Design review of a nanobody against the small subunit of nitrite reductase

The target is the small subunit of nitrite reductase [NAD(P)H] from Gammaproteobacteria, or possibly one domain of it.

Target sequence: MTTTTNKAWRTICKATELVKDSGISALIANSAGEDEQIAIFHIPNSEEKIYAVGNYDPIGQANVLYRGLVGCIDDEPVVSSPLYKQHYSLKTGRCLQEDQTIAVYDIRIENEQVQLFY

The site spans strands and loops. It includes the target's loop from Thr101 to Asp106, the nearby Lys91, Thr92 and Arg94, and further side chains such as Lys7, Glu34, Glu48 and Phe117. The binder is a nanobody of 119 residues, numbered sequentially rather than by an antibody scheme.

Starting design: EVQLVESGGGLVKPGGSLRLSCAASGFTVGYGNDFWFRQAPGKEREFVSAIRLVGSTYYADSVKGRFTISRDNAKNSLYLQMNSLRAEDTAVYYCVTQDYRRGRAYNYWGQGTLVTVSS

The two are predicted to dock like this:
Amino acid sequence: MTTTTNKAWRTICKATELVKDSGISALIANSAGEDEQIAIFHIPNSEEKIYAVGNYDPIGQANVLYRGLVGCIDDEPVVSSPLYKQHYSLKTGRCLQEDQTIAVYDIRIENEQVQLFY
Amino acid sequence: EVQLVESGGGLVKPGGSLRLSCAASGFTVGYGNDFWFRQAPGKEREFVSAIRLVGSTYYADSVKGRFTISRDNAKNSLYLQMNSLRAEDTAVYYCVTQDYRRGRAYNYWGQGTLVTVSS
Repeated sequence: MTTTTNKAWRTICKATELVKDSGISALIANSAGEDEQIAIFHIPNSEEKIYAVGNYDPIGQANVLYRGLVGCIDDEPVVSSPLYKQHYSLKTGRCLQEDQTIAVYDIRIENEQVQLFY
Repeated sequence: EVQLVESGGGLVKPGGSLRLSCAASGFTVGYGNDFWFRQAPGKEREFVSAIRLVGSTYYADSVKGRFTISRDNAKNSLYLQMNSLRAEDTAVYYCVTQDYRRGRAYNYWGQGTLVTVSS
């Protein structure tokens, strides 16, 4: 039987490593074995509470989004790039000002573990 | 070569329904978010809907309750069910799929399908 890439919930870190209303970075290996940098934001007062996006800012052309400021614009949770102040939706990855998008990953806290679906 | 081909657009009266389809080739949907965007005449493109790999869905406020995004990974296709259409829904609708490589999200856009909502 030939099995290709299996997507699954995978543990990234312990929930105790999250920083309230701030970002942390993590590295994941995609199905091709290449590294992808992600940013994880814990926003306890938001609807989904935890969010994961790509760490690469396509406008700033650098892996910096984990250092961005989290906020809320029109009830949408966003991260603002530390380089150019663009706002990216933490739910969808769309930039609110331009036609750019960033990756958004499914993430959860299960049994005190932070898990990403990839 | 990645291709996204939208279909299902057309002319419909207010209150009517349309189902848009987006067939992908040269690329497998479901590696990231998949989207519908639209562009009305004289306006900038705007977000309509998104679906994540695990199936969570998101909608612009203007379409919530009327539009439903779905994905069929076996058919490598994305869909948008549009109910209770209004004149302001008139636009070219684009499907967008993402490829995540080397820390970047790369958007692939279809050519669009026109939806006209008119009496």

All structures and binding outcomes here are computed predictions, and none is measured. In the starting model, all three binding loops (CDR1, CDR2 and CDR3) reach the target, as does the binder's framework residue Phe47. Each step makes one substitution in the current lead, the best design so far, and is judged against it.

Step 1. The substitution p.Tyr100Leu replaces a CDR3 tyrosine that rests on target Ala103 and Tyr105 and hydrogen-bonds to the Val104 backbone. It is predicted to be roughly neutral for affinity and is not kept. Leucine retains the packing but loses the hydrogen bond. Binder Asn33 now bonds to that backbone and binder Arg101 meets target Ser31, which may compensate.

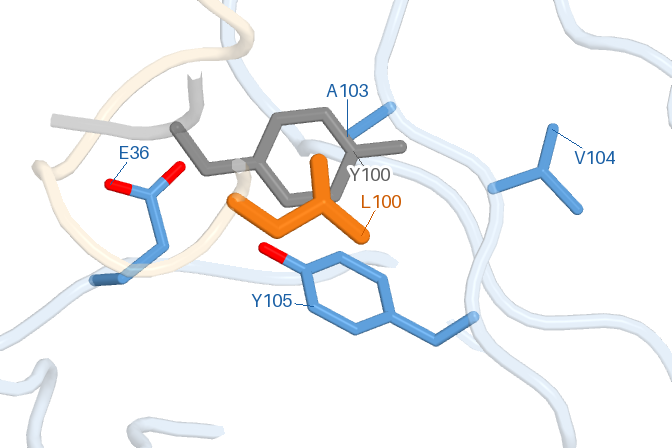
The p.Tyr100Leu site, with the old side chain in gray, the new one in orange and target Ala103, Val104 and Tyr105 in blue. Throughout, dashed lines are the polar contacts of just the one model drawn; only those that persist from model to model count as bonds in the text.

Step 2. In CDR2, p.Arg52Leu replaces an arginine that forms salt bridges with target Glu48 and Asp106, hydrogen-bonds to the Lys91 backbone and lies against Val104. The variant is expected to lose much of its affinity and is dropped. It has no reliable modelled pose, plausibly because leucine offers the two carboxylates neither charge nor hydrogen bonds.

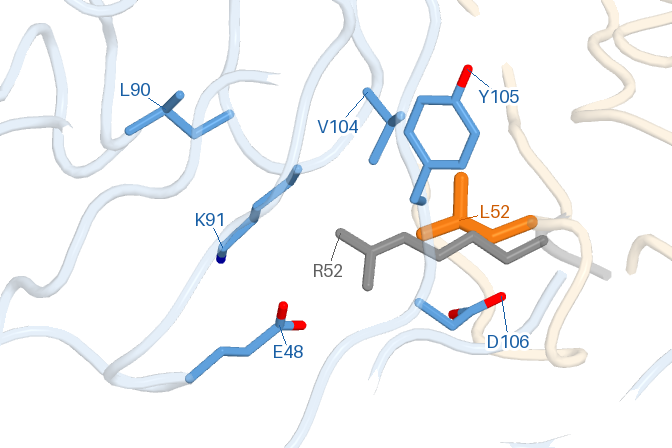
The p.Arg52Leu variant laid onto the earlier pose, with target Glu48, Lys91 and Asp106.

Step 3. In CDR1, p.Tyr31Trp enlarges a ring that contacts target Lys7 and hydrogen-bonds to target Ser31. Predicted binding strength seems level with the current lead, so tyrosine stays. Tryptophan touches target Thr5 and Lys7 without the hydrogen bond, while binder Arg45 and Arg101 pick up target Asp99 and Ser31, respectively. These gains may simply offset the loss.

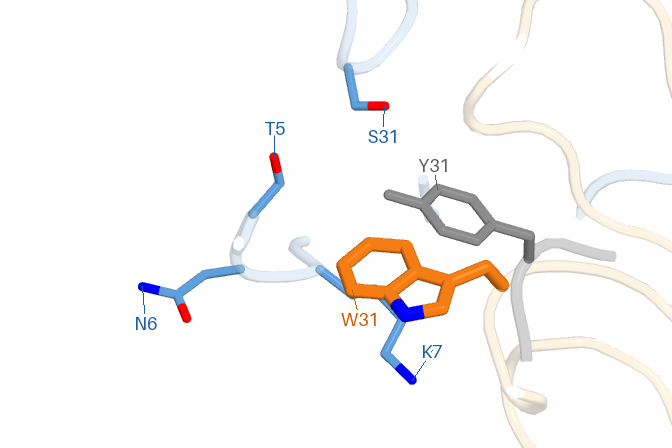
The p.Tyr31Trp site beside target Thr5, Lys7 and Ser31.

Step 4. The substitution p.Leu53Trp alters a CDR2 leucine that sits against target Lys7 and Phe117. This variant is one to drop, predicted to bind far worse. No dependable pose emerges, so the cause is uncertain, but the indole may be too large for the space that leucine fills.

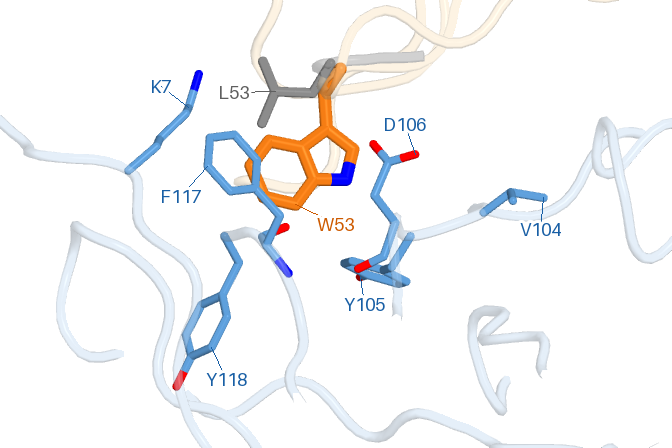
The p.Leu53Trp variant laid onto the earlier pose, with target Lys7, Asp106 and Phe117.

Step 5. With p.Tyr58Leu, leucine replaces a CDR2 tyrosine that hydrogen-bonds to target Glu48 and lies across Glu48, Lys91 and Thr92. The computed outcome for target engagement is a large loss, and tyrosine stays. The binder cannot be placed with confidence, suggesting that hydrophobicity alone does not replace the flat ring.

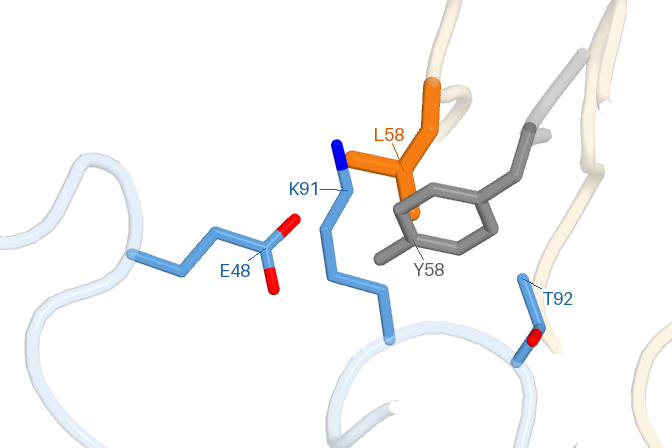
The p.Tyr58Leu site with target Glu48, Lys91 and Thr92.

Step 6. In CDR3, p.Gln98Glu turns an amide that hydrogen-bonds to target Thr101 into a carboxylate. For predicted binding, it is strongly detrimental and is discarded. The model settles on no trustworthy pose. Since the two side chains are nearly the same shape, the added charge or the missing hydrogen-bond donor is the likely cause.

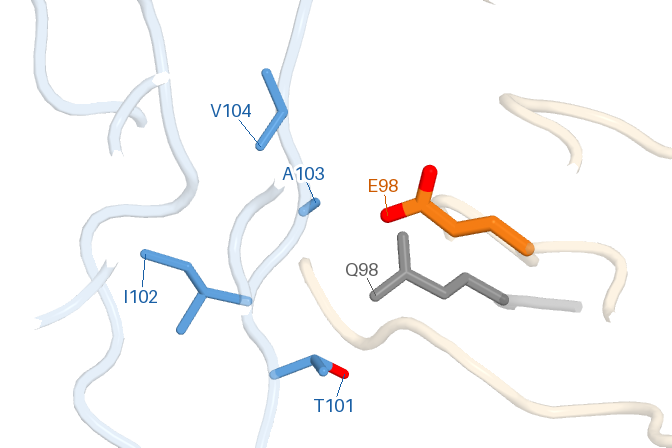
The p.Gln98Glu site beside target Thr101, Ile102 and Ala103.

Step 7. The substitution p.Gly103Ala adds a methyl group to a CDR3 residue that only grazes target Glu36 and Tyr56. It is about neutral for modelled affinity and is not carried forward. Alanine brushes target Glu34, and binder Gln98 gains a hydrogen bond to the target Ile102 backbone. In this design the loop appears to accommodate the methyl without benefit.

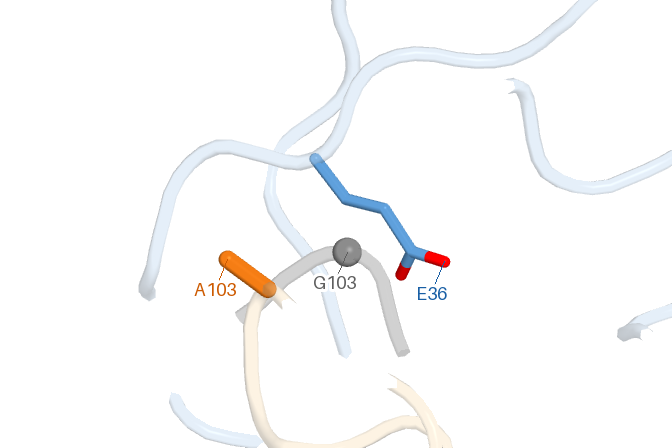
The p.Gly103Ala site near target Glu36.

Step 8. With p.Tyr58Lys, a flexible, positive side chain replaces the ring lying on target Glu48, Lys91 and Thr92. The variant is predicted to lose affinity heavily and is set aside. Lysine could in principle pair with target Glu48, but no reliable pose forms, so charge seems a poor substitute for the ring's packing.

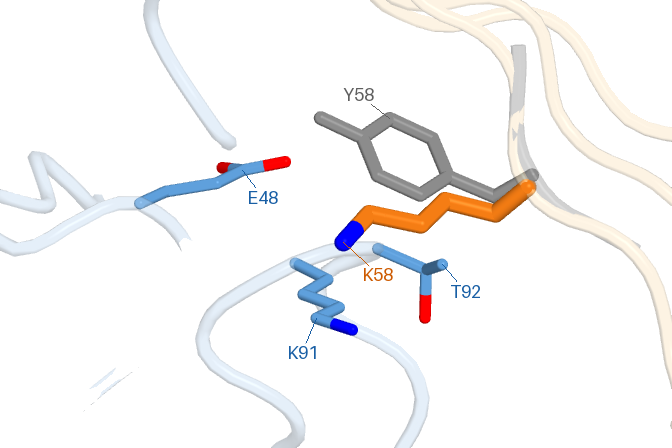
The p.Tyr58Lys variant laid onto the earlier pose, with target Glu48, Lys91 and Thr92.

Step 9. The substitution p.Tyr58Phe removes only the hydroxyl that bonds to target Glu48. Computed binding strength seems about equal to that of the current lead, which is unchanged. Phenylalanine gives up target Glu48 but still covers Lys91 and Thr92. This points to the aromatic ring as the important feature, with the hydrogen bond dispensable.

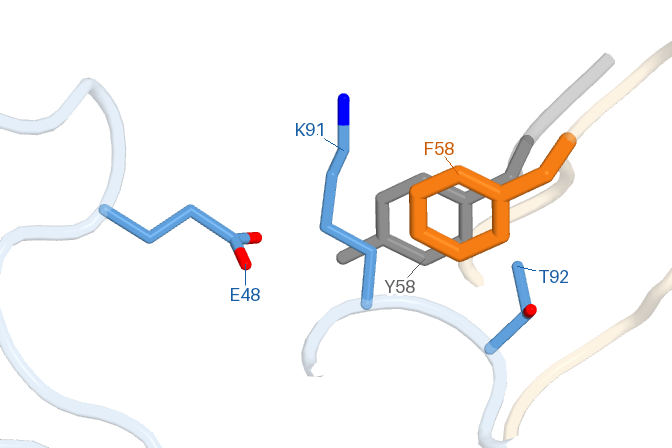
The p.Tyr58Phe site with target Glu48, Lys91 and Thr92.

Step 10. With p.Arg52Phe, an aromatic ring replaces the arginine that bridges target Glu48 and Asp106. The variant is rejected, with far weaker predicted binding. Its placement on the target is unresolved. As with leucine, nonpolar bulk probably cannot satisfy this acidic patch.

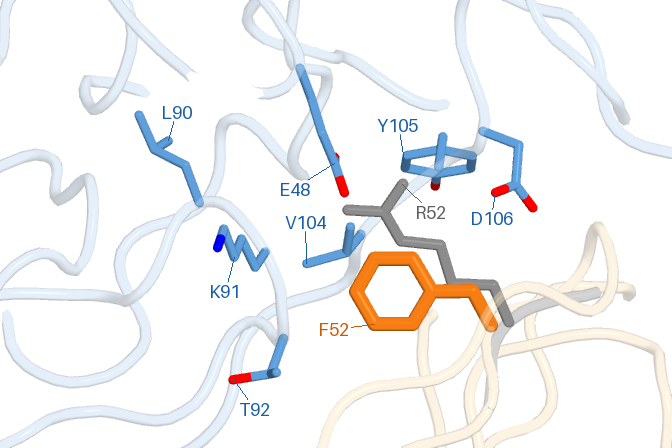
The p.Arg52Phe variant laid onto the earlier pose, with target Glu48, Val104 and Asp106.

Step 11. The substitution p.Tyr58Ser puts a small hydroxyl side chain where tyrosine spans target Glu48, Lys91 and Thr92. The predicted result for engagement is a steep loss, so the current lead stands. There is no credible pose to inspect, but serine is presumably too short to cover that surface.

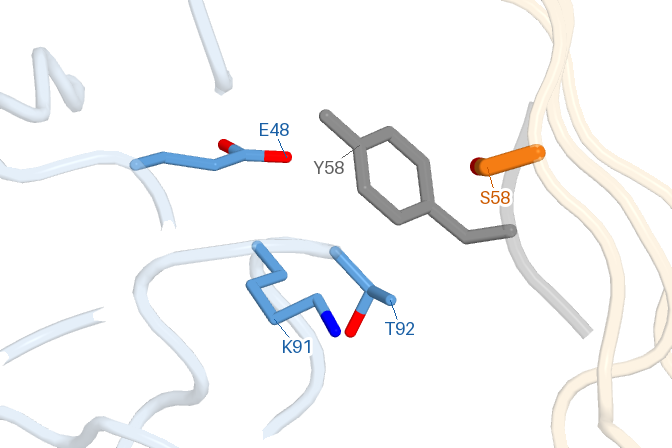
The p.Tyr58Ser site with target Glu48, Lys91 and Thr92.

Step 12. With p.Tyr58Asn, an amide takes the ring's place beside the same three target residues. For modelled binding, it is severely detrimental and is not kept. The pose is again uncertain. Among the replacements at this position, only phenylalanine preserves predicted affinity, which supports a need for aromatic packing.

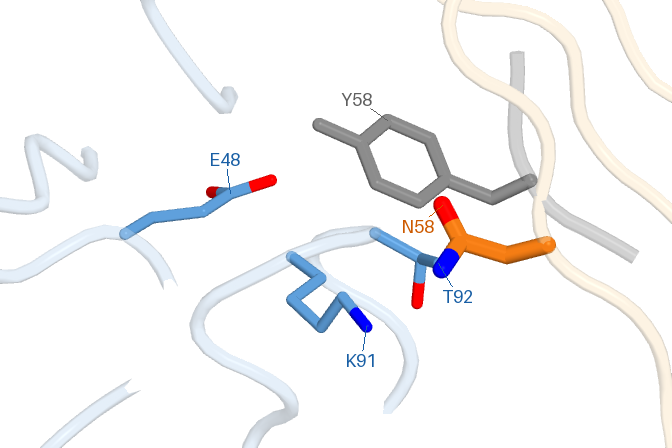
The p.Tyr58Asn site with target Glu48, Lys91 and Thr92.

Step 13. The substitution p.Ser56Arg changes a CDR2 serine that has no consistent contact with the target. It greatly enhances predicted affinity, and the variant becomes the current lead. Arginine lies against target Glu48 and forms a salt bridge with it. Its length and charge probably let it join binder Arg52 at the acidic patch without sacrificing an existing contact.

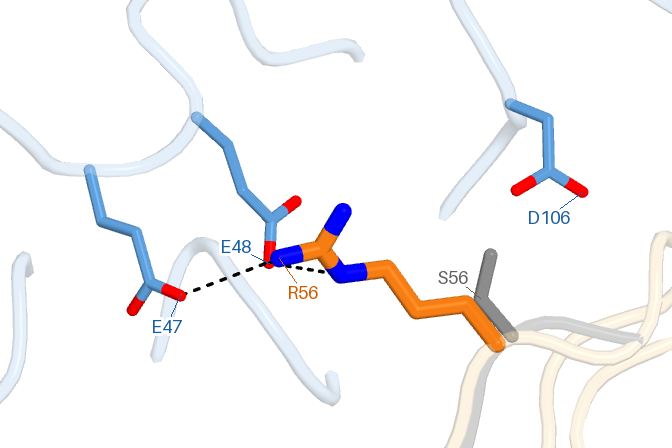
The p.Ser56Arg site beside target Glu47, Glu48 and Asp106.

Step 14. In CDR2, p.Val54Pro replaces a valine that touches target Asp106 and Phe117 and hydrogen-bonds to Asp106 through its own backbone. The variant is expected to lose affinity and is dropped. Proline holds no stable contact, binder Leu53 leaves target Lys7, and binder Arg56 and Tyr58 no longer pack against target Glu48. New contacts from binder Phe35 to target Thr101 and binder Arg45 to target Asp99 do not make up for this. Proline lacks a backbone NH, and its rigidity may also shift the loop.

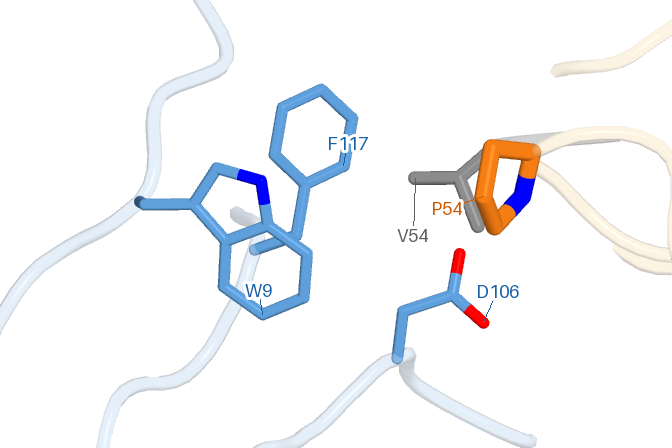
The p.Val54Pro site with target Trp9, Asp106 and Phe117.

Step 15. The substitution p.Arg52Glu reverses the charge of the residue that pairs with target Glu48 and Asp106 and contacts Lys91 and Val104. Predicted binding strength seems far lower than for the current lead, so arginine stays. No convincing pose is found, even with binder Arg56 present. Lost salt bridges and repulsion between carboxylates are the likely reasons.

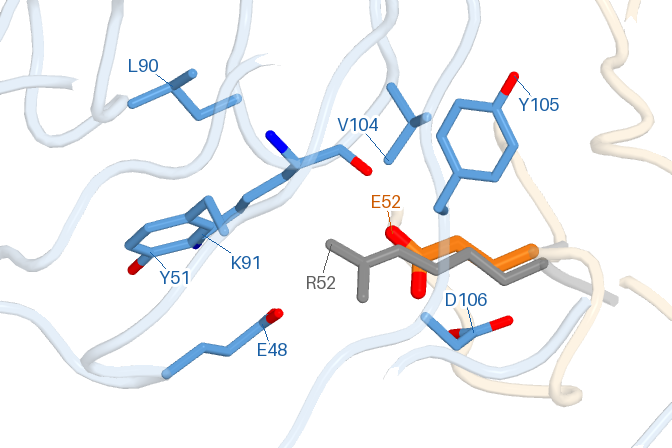
The p.Arg52Glu variant laid onto the earlier pose, with target Glu48, Lys91 and Asp106.

Step 16. With p.Val54Leu, a longer aliphatic side chain replaces the valine on target Asp106 and Phe117. This variant is a keeper, predicted to bind better, and becomes the current lead. Leucine preserves both contacts and the backbone hydrogen bond while also reaching target Trp9. The added hydrophobic contact appears to outweigh packing lost between binder Arg52 and target Asp106, and between binder Arg102 and target Glu34.

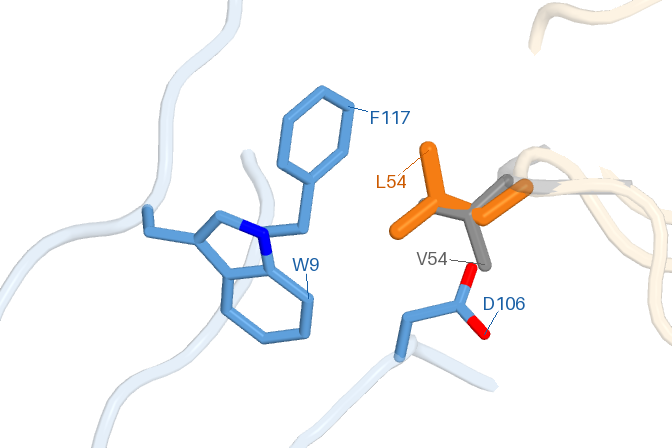
The p.Val54Leu site with target Trp9, Asp106 and Phe117.

Step 17. In CDR1, p.Asn33Val replaces an asparagine that hydrogen-bonds to the backbone of target Thr92. The computed outcome for engagement is an improvement, and the substitution is carried forward. Valine only skims target Thr92 and Val104, while binder Phe35 gains contact with target Thr101. The contacts do not fully explain the gain, though a nonpolar side chain may cost less to shield from water.

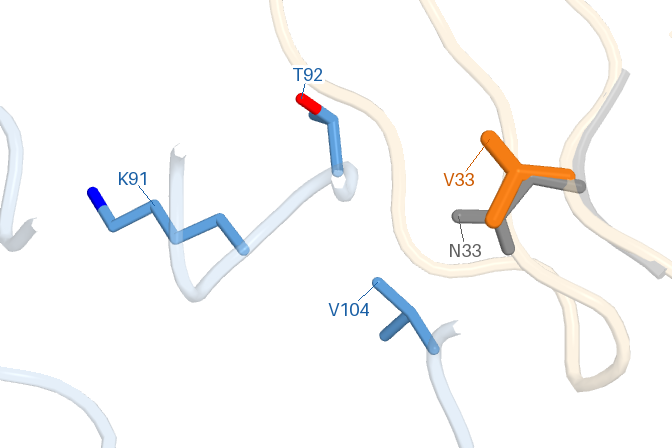
The p.Asn33Val site beside target Lys91, Thr92 and Val104.

Step 18. The substitution p.Gly103Ala returns in the updated design, where the glycine lightly touches target Glu36, Gly54, Ala103 and Tyr105. For predicted binding, it is detrimental, and glycine stays. Alanine grazes only target Glu36. Binder Tyr100 loses its hold on target Ala103, Val104 and Tyr105, although binder Gln98 and Asn107 add contacts with target Ile102 and Thr101, respectively. The loop may now sit closer to the target than in step 7, leaving less room for a methyl.

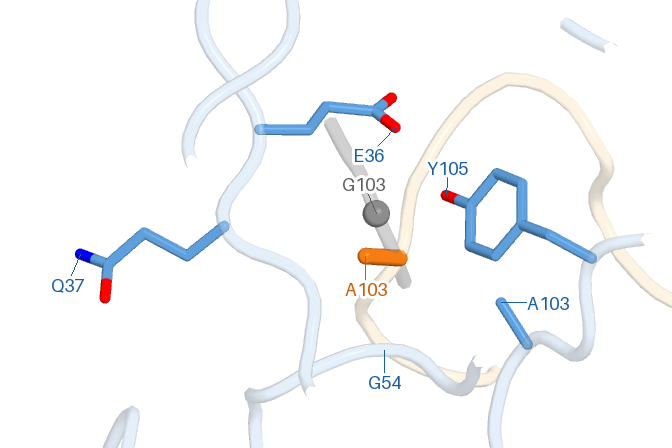
The p.Gly103Ala site with target Glu36, Gly54, Ala103 and Tyr105.

Step 19. The substitution p.Arg102Asp reverses the charge of a CDR3 residue in glancing contact with target Glu34, Asp35 and Glu36. It is predicted to be about neutral for affinity and is not adopted. Aspartate sits near the like charge of target Glu34, but this peripheral position may be exposed enough for water to screen the repulsion.

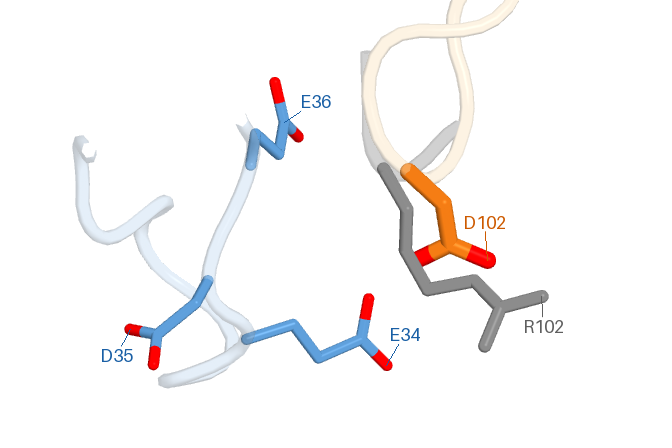
The p.Arg102Asp site beside target Glu34, Asp35 and Glu36.

The best design overall carries p.Asn33Val + p.Val54Leu + p.Ser56Arg. It is predicted to bind far better than the starting design, and its interface is modelled with confidence.

Final design: EVQLVESGGGLVKPGGSLRLSCAASGFTVGYGVDFWFRQAPGKEREFVSAIRLLGRTYYADSVKGRFTISRDNAKNSLYLQMNSLRAEDTAVYYCVTQDYRRGRAYNYWGQGTLVTVSS

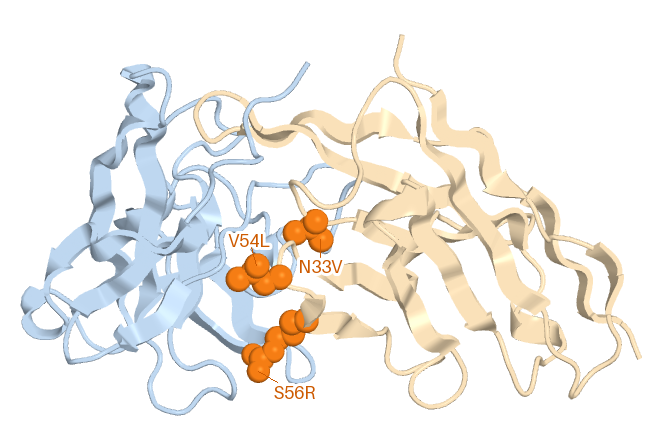
The whole final complex, with the target in pale blue, the binder in pale orange and the side chains of p.Asn33Val + p.Val54Leu + p.Ser56Arg as orange spheres.

The predictions favor a binder that meets the target's acidic patch with positive charge from CDR2. Binder Arg52 bridges target Glu48 and Asp106, and binder Arg56 adds a second salt bridge to Glu48. Beside them, binder position 58 needs an aromatic ring, tyrosine or phenylalanine, over target Lys91 and Thr92. Leucines at binder positions 53 and 54 suit the surface around target Phe117, with the latter reaching Trp9 and bonding to Asp106 through its backbone.

Outside CDR2, the models prefer valine to asparagine at binder position 33, glutamine at 98 facing target Thr101, and glycine at 103 once the other substitutions are in place. Tryptophan at binder position 31, leucine at 100 and aspartate at 102 are each tolerated without predicted gain. The binder changes to avoid are nonpolar or acidic residues at 52, tryptophan at 53, proline at 54, nonaromatic residues at 58 and glutamate at 98.